The target is deoxyuridine 5'-triphosphate nucleotidohydrolase from Dinothrombium tinctorium: MSLKPILKVKKITENAHLPQKCTEFSAGFDLFSAYDYVVNPKTRILIKTDLQFEFPENCYGRIAPRSSLASKFSIDIGAGVIDADFRGNVCVVFINNGKKKFDVKKGMRIAQIICEKYESPQIVEVDCLNKTERNEQGFGSTGL

The starting design is an 89-residue minibinder: GSEEYDELVEKYREILEEFKEAVKKDADDPNAKEFLDILEKYGDEVTKENLEEIVSKLPAVIFGPDEKADKYMSVFDRLVDVIDEILDQ

Here is the predicted structure of the unmutated complex.
Amino acid sequence: MSLKPILKVKKITENAHLPQKCTEFSAGFDLFSAYDYVVNPKTRILIKTDLQFEFPENCYGRIAPRSSLASKFSIDIGAGVIDADFRGNVCVVFINNGKKKFDVKKGMRIAQIICEKYESPQIVEVDCLNKTERNEQGFGSTGL
Amino acid sequence: GSEEYDELVEKYREILEEFKEAVKKDADDPNAKEFLDILEKYGDEVTKENLEEIVSKLPAVIFGPDEKADKYMSVFDRLVDVIDEILDQ
């Protein structure tokens, strides 16, 4: 039996809420706002979680929108890469692309975080790449 | 047209009352007062300003830390949808 990886979490203040998995099969864990904010239409703010993370080996954190906030309220997430060695207060770049003001209260579920494995390859410049069937096709290509 | 708007407003009022009744019936929900305060303050008079206040304020309650609020998710989603349709008129 392999051991389940551990995400170590520290609260900076009593305002913080530990990340919670929405459902058993959700990829992400809910992140909560540590403070109150008002986000006007077509603006963005930095929302503090008051959490610090230590990710499992070979993982980083990706902050992503919650599907309900994105689909219903046009909320998006900027940036979103939390590097494996970052120990600061994790903040969410919260973007209101909607037409309406959006109130954020302390304790509100505002985003999610996903622990993602990553590679850290050596960058080597080359003159040529291996050809593939897709090759240069992209951006709405109908290649099946 | 004006018939489509009237139908949307009627649908809104039905969903609003369903939500209010669900919240009133659940006196044990710690969020019930906050839901009801918002819905009663802004819900009865159908104006752009009031509908926008509902959409701006309800998410903080429904997506709060108490997962018991999730029981209202279906009626919340329907309310937001009809409000958006009205505001797009």

The site combines a nonpolar patch, formed by target L69, F73, F102 and M108, with a largely basic border of K72, K100, K101, K105 and R109. Binder helix 3 lies across the patch and hydrogen-bonds to the backbone of target D103 and R109. The following loop meets target G107, and helix 4 supplies further packing and acidic partners for the border. All structures here are computed, so every effect on binding is a prediction rather than a measurement. Each candidate is made by mutating the template, the best design so far.

The first candidate carries G64Q, and its predicted affinity is lower. In the binder loop, G64 makes a backbone hydrogen bond to target R109, whereas glutamine only grazes G107 and R109. The bond may depend on a backbone conformation that glycine adopts more easily.

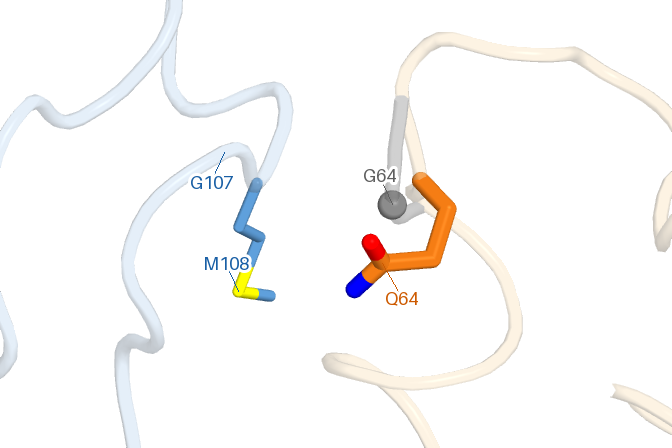
G64Q is shown beside target G107 and M108, with the old side chain in gray, the new one in orange and target residues in blue. Here and below, any dashes link polar atoms that lie close in one sampled model; the description keeps to bonds found in a majority of the models.

At the next loop position, P65A leaves the prediction about level. Proline rests against target G107, while alanine forms a backbone hydrogen bond with it and touches target F32. The exchange appears even, and the template keeps proline.

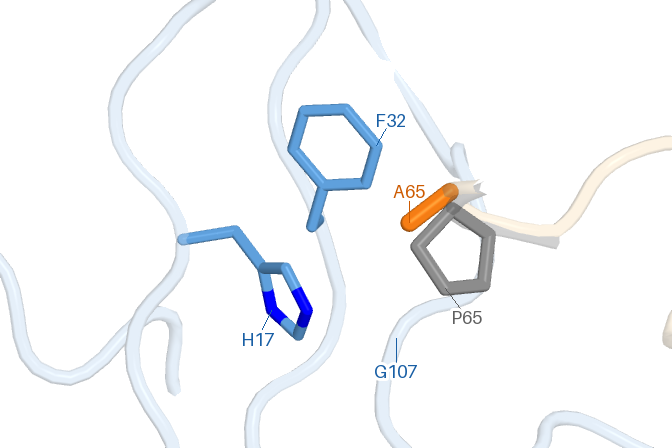
P65A is shown with target H17, F32 and G107.

V80I, in helix 4, makes no appreciable difference to predicted affinity. Both side chains lie against target F73, and elsewhere binder E53 loses its salt bridge to target K101. The extra carbon brings no evident net benefit, so valine stays.

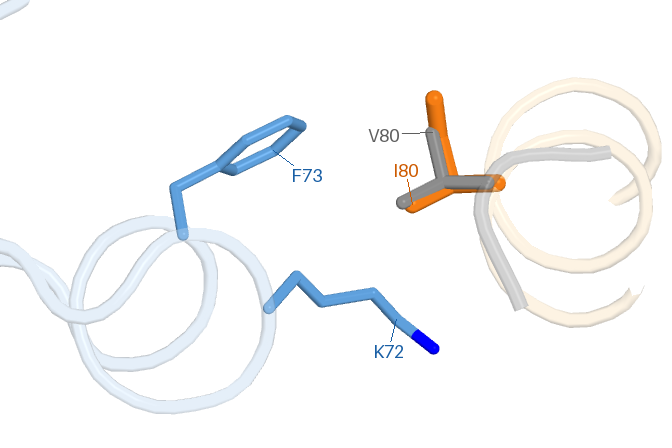
V80I appears beside target K72 and F73.

The candidate combining S56A and A60S in helix 3 comes out ahead in the prediction. Residue 56 still meets target K101 and bonds to the D103 backbone, residue 60 still meets target K105, and binder I62 loses its backbone hydrogen bond to target R109. These contacts do not explain the gain, and neither mutation can be credited alone. Both enter the template.

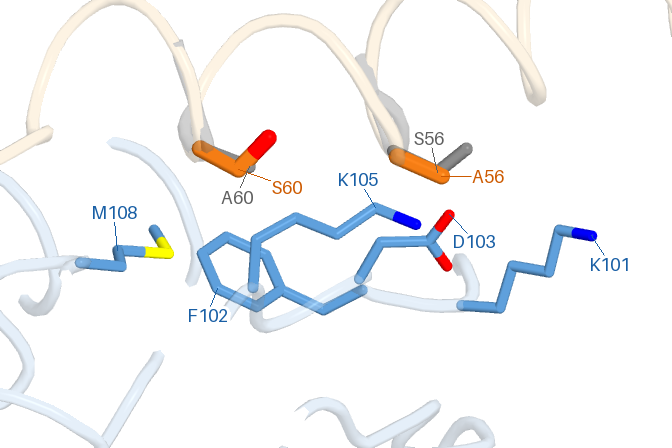
S56A and A60S are shown with target K101, F102, D103, K105 and M108.

With F63P, the modelled interface deteriorates sharply. At the end of helix 3, F63 nestles against target S68, L69 and M108 and bonds to the R109 backbone; the proline candidate cannot be placed reliably on the target. Proline lacks both the aromatic ring and the backbone amide hydrogen, and either loss could matter.

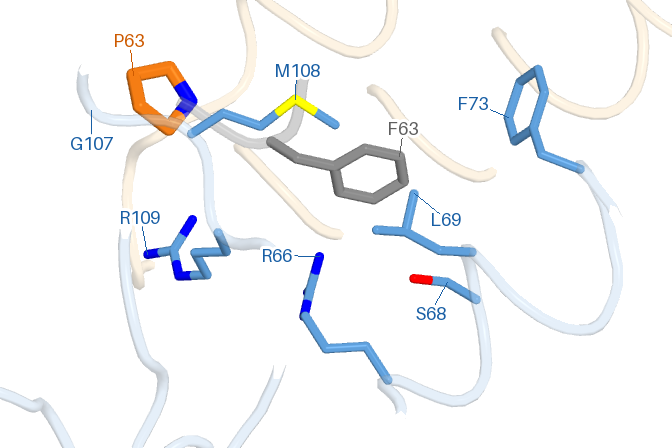
F63P is shown among target R66, S68, L69, F73, G107, M108 and R109.

Predicted affinity is much lower for P59T with L87A. In helix 3, threonine keeps proline's contacts with target F73 and F102, but in helix 4 alanine scarcely reaches target K100, against which leucine rests. Binder E52 and V55 also lose contact with K100, and E53 loses its bridge to target K101. A hydroxyl beside aromatic rings or thinner packing around the lysine could be responsible.

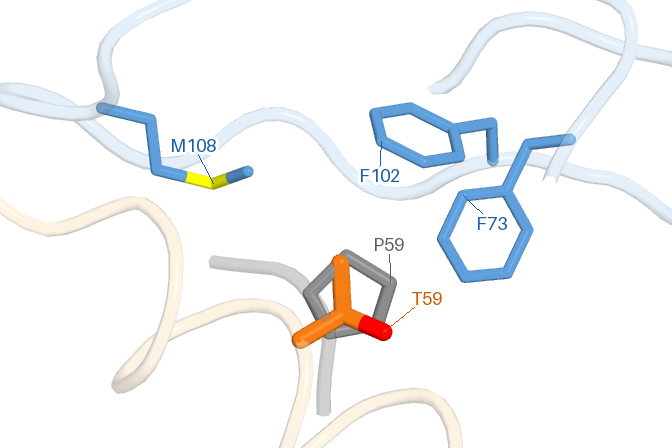
P59T appears with target F73, F102 and M108.

P65R comes out behind in the prediction. Where proline simply leans on target G107, arginine bonds to that backbone and both packs against and hydrogen-bonds to target H17. Binder I62 also regains its bond to target R109. The added contacts do not account for the decline, although confining a long, charged side chain near a basic surface may be costly.

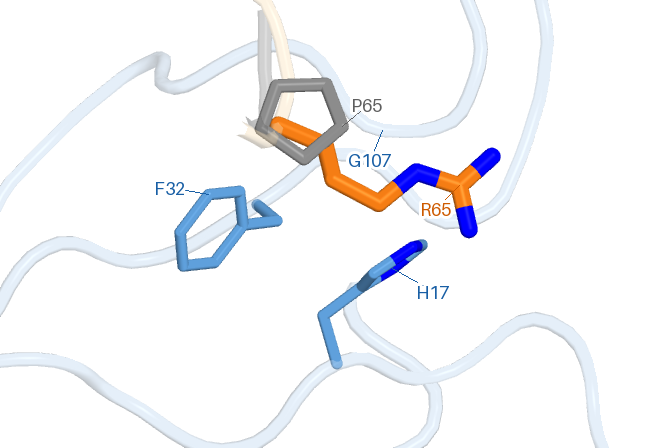
P65R is shown beside target H17, F32 and G107.

Together, D77I and D81N lower predicted affinity greatly. Both helix 4 aspartates engage target K72 in the template, D77 by packing and D81 through a salt bridge, and without them the model finds no dependable binding arrangement. Negative charge facing this lysine probably matters, though the share of each position is unresolved.

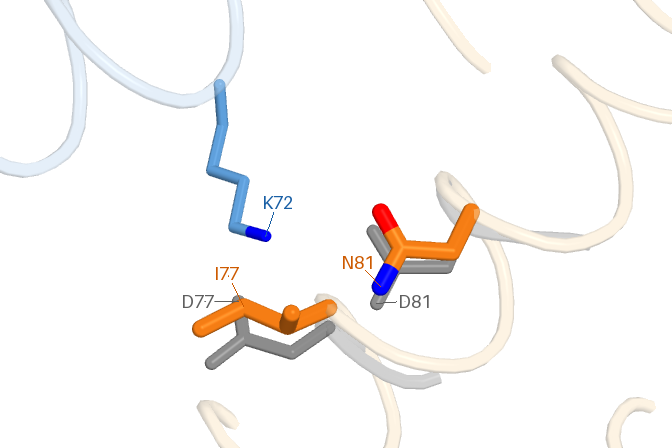
D77I and D81N are drawn with target K72.

The candidate with A32M in helix 2 and V75E in helix 4 falls far behind in the prediction. Neither position has a lasting target contact before or after mutation, and changes elsewhere, including a regained bridge from binder E34 to target K105, do not explain the loss. Added bulk or a misplaced charge may disturb the binder's own fold.

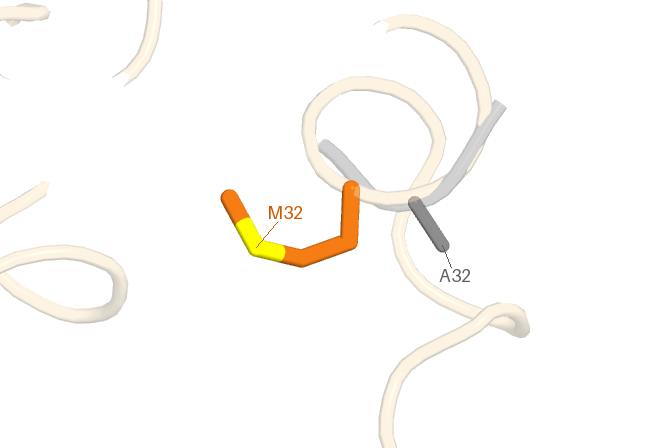
A32M is shown with no target residue near enough to be drawn.

When N50G and F63Y are combined, the modelled interface improves. Residue 50, in helix 3, makes no sustained contact in either form. Tyrosine preserves phenylalanine's packing with target S68, L69 and M108 and its backbone bond to R109. The site thus appears to accept a hydroxylated ring, but the contacts leave the source of the gain open. This candidate becomes the template.

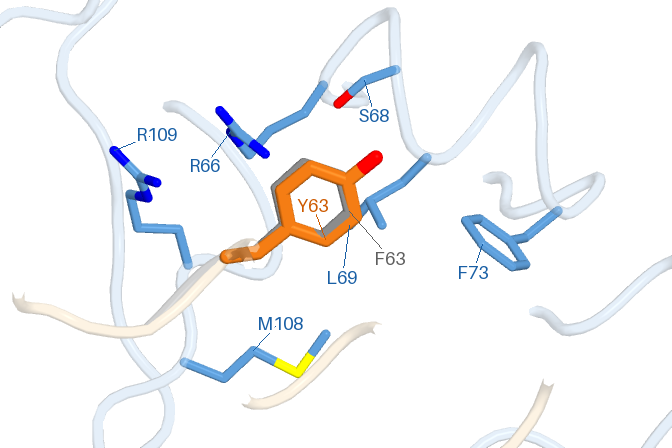
F63Y is shown among target R66, S68, L69, F73, M108 and R109.

Y63V with F76W gives a far lower predicted affinity. In the template, Y63 covers target S68, L69 and M108, and F76 in helix 4 meets target F73; after mutation, the binder's placement is uncertain. Valine may be too short to replace the ring, tryptophan may be too large for its space, or both.

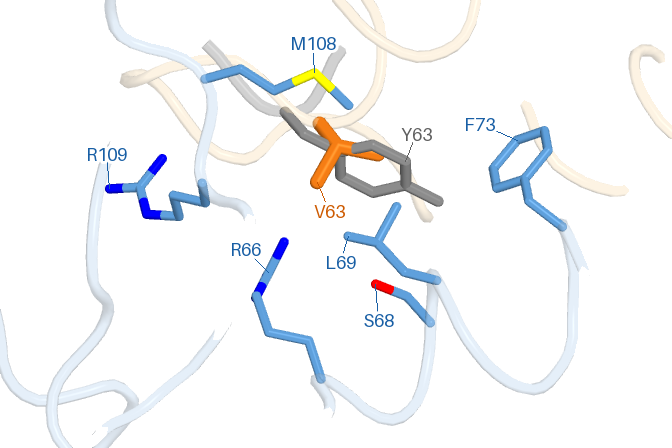
Y63V appears with target R66, S68, L69, F73, M108 and R109.

A56G paired with F76Y puts the candidate well behind in the prediction. Glycine retains the backbone bond to target D103 but gives up alanine's contact with K101. Y76 still meets target F73, while binder V80 no longer does, and binder E67 approaches the like charge of target D30. Glycine may loosen helix 3, or the new hydroxyl may disrupt packing around F73.

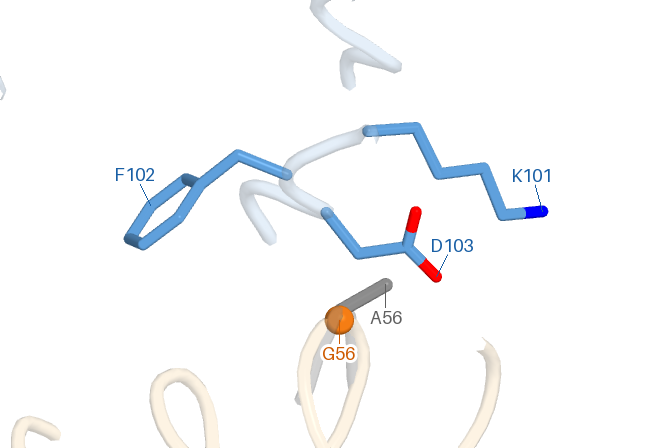
A56G is shown with target K101, F102 and D103.

Predicted affinity is essentially unchanged by A56S with I62F. Serine keeps alanine's contacts and adds hydrogen bonding to target D103. Further along helix 3, isoleucine only brushes target R109, and phenylalanine has no persistent partner. The new bonds may merely replace bonds to water, or the mutations may offset each other. Neither is retained.

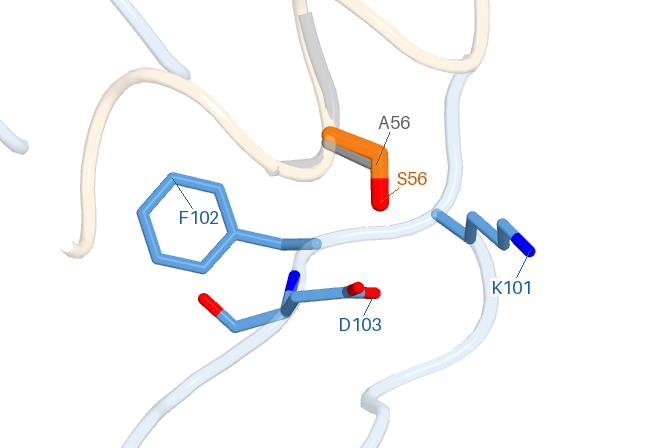
A56S is drawn beside target K101, F102 and D103.

The modelled interface deteriorates severely with D84P. The aspartate's salt bridge to target K100 disappears, and proline offers no stable contact in its place. A regained bridge from binder E34 to target K105 does not compensate. Because proline may also distort helix 4, the loss cannot be assigned to charge alone.

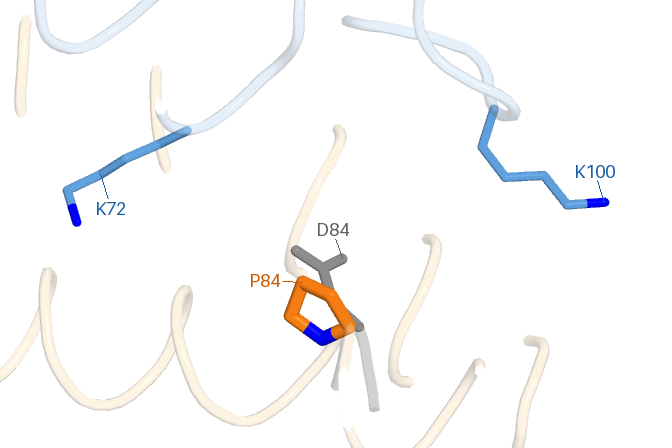
D84P appears with target K72 and K100.

For V55Y, predicted affinity is higher. This helix 3 position lies against target F73 and K100 both before and after mutation. The larger ring plausibly fits the same partners more fully, offering an aromatic surface to the phenylalanine and a flat face to the lysine's hydrocarbon stem. Y55 is carried into the template.

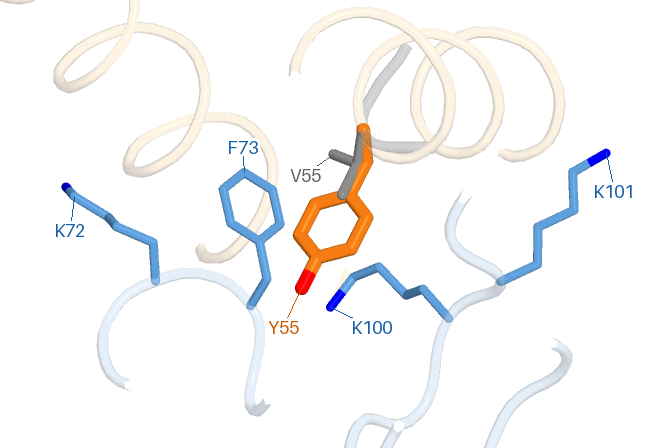
V55Y is shown with target K72, F73, K100 and K101.

The candidate bearing Y55V and S60Q comes out far behind in the prediction. Residue 55 keeps target F73 and K100 as partners, and residue 60 keeps K105 and M108. However, binder A56 loses both its contact with target K101 and its backbone bond to D103, while new bonds form around target R109. Reversing the tyrosine mutation probably explains part of the decline, and the longer glutamine may also displace helix 3.

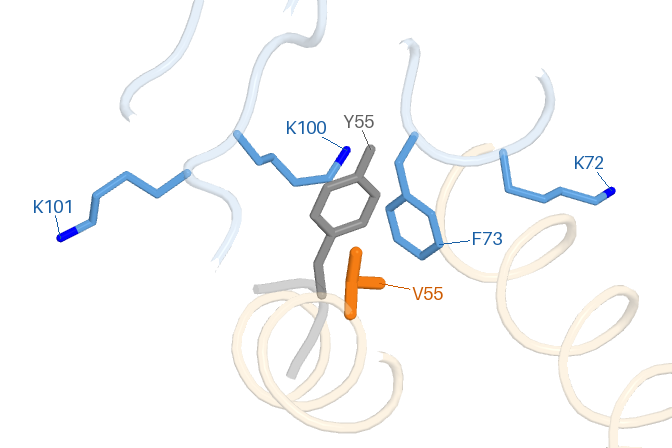
Y55V is drawn with target K72, F73, K100 and K101.

S60A with Y63F, restoring the starting residues at both positions, leaves the modelled interface about as good as before. Alanine keeps serine's contact with target K105 but not with M108, and phenylalanine reproduces the contacts of tyrosine. The hydroxyl groups seem jointly dispensable in this background, and the template is unchanged.

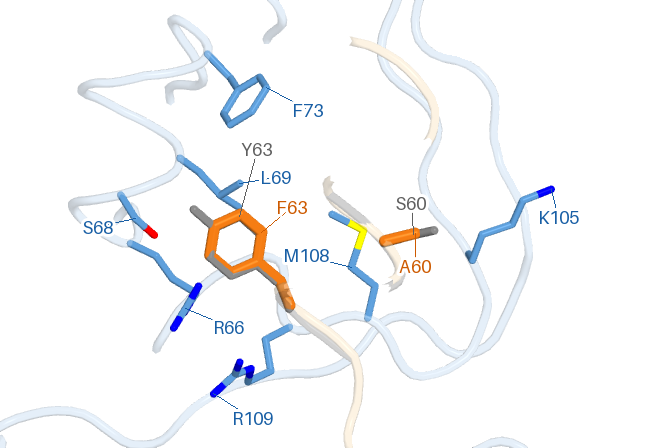
Y63F and S60A are shown with target R66, S68, L69, F73, K105, M108 and R109.

P65L makes predicted affinity much lower. Proline's contact with target G107 is lost, and leucine settles against nothing else on the target. Since alanine is tolerated here and arginine is not, this loop position appears to suit compact residues.

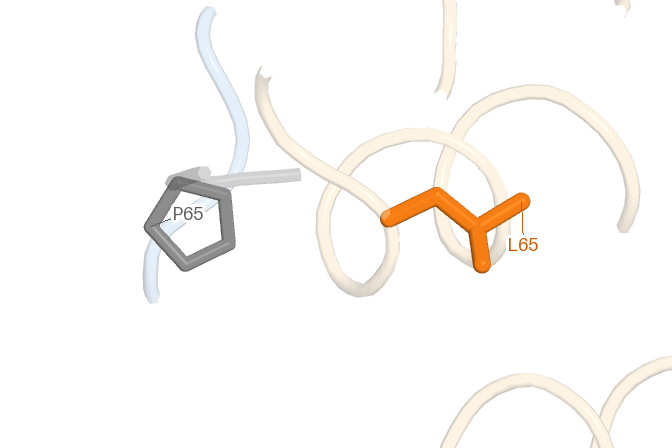
P65L is shown with the old binder laid onto the new pose and no target residue close enough to draw.

With A56Y, the modelled interface deteriorates greatly. Tyrosine presses against target K101 and D103, but alanine's backbone bond to D103 is gone. So are the salt bridges from binder E53 to target K101 and from binder K57 to target D103. The ring probably wedges helix 3 away from a backbone that alanine or serine allows it to approach.

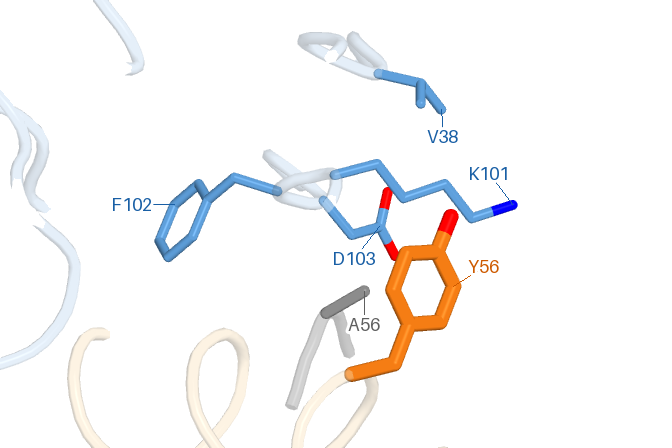
A56Y appears beside target V38, K101, F102 and D103.

The best design overall is the template established by V55Y, which also carries N50G, S56A, A60S and F63Y. It comes out far ahead of the starting design in the prediction, and its interface is modelled with confidence.

Its sequence is: GSEEYDELVEKYREILEEFKEAVKKDADDPNAKEFLDILEKYGDEVTKEGLEEIYAKLPSVIYGPDEKADKYMSVFDRLVDVIDEILDQ

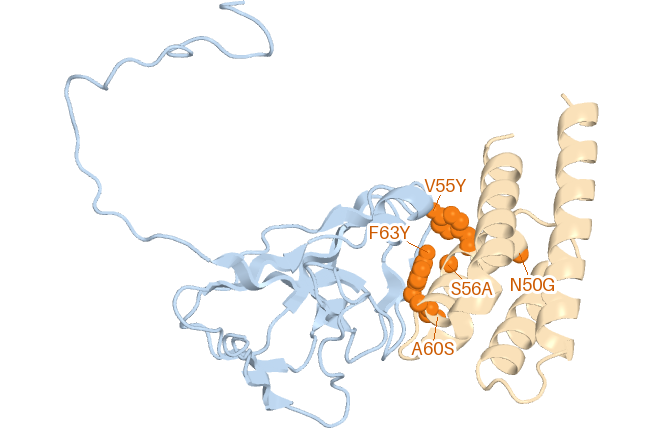
The final complex is shown with the target in pale blue, the binder in pale orange and side chains that differ from the start as orange spheres.

The predictions favor a binder with aromatic residues at both ends of the contact face of helix 3: tyrosine at 55 against target F73 and K100, the only gain isolated to a single mutation, and tyrosine or phenylalanine at 63 against target S68, L69 and M108. Between them, alanine or serine at 56 and 60 appears to let the helix approach closely enough to bond to the target D103 backbone. Binder P59, F76 and valine or isoleucine at 80 complete the packing around target F73. In the loop, glycine at 64 and proline or alanine at 65 maintain contact with target R109 and G107.

Around this core, the favored design matches charges, with binder E53, D81 and D84 facing target K101, K72 and K100, and binder K57 facing target D103. Binder D77 and L87 add packing against target K72 and K100, respectively. The predictions argue against bulky residues at 56 or 65, glutamine at 64, and proline at 63 or 84. Less directly, paired mutations warn against removing the acids that face target K72, lengthening residue 60, or adding bulk and charge at 32 and 75, even though those positions make no steady contact with the target.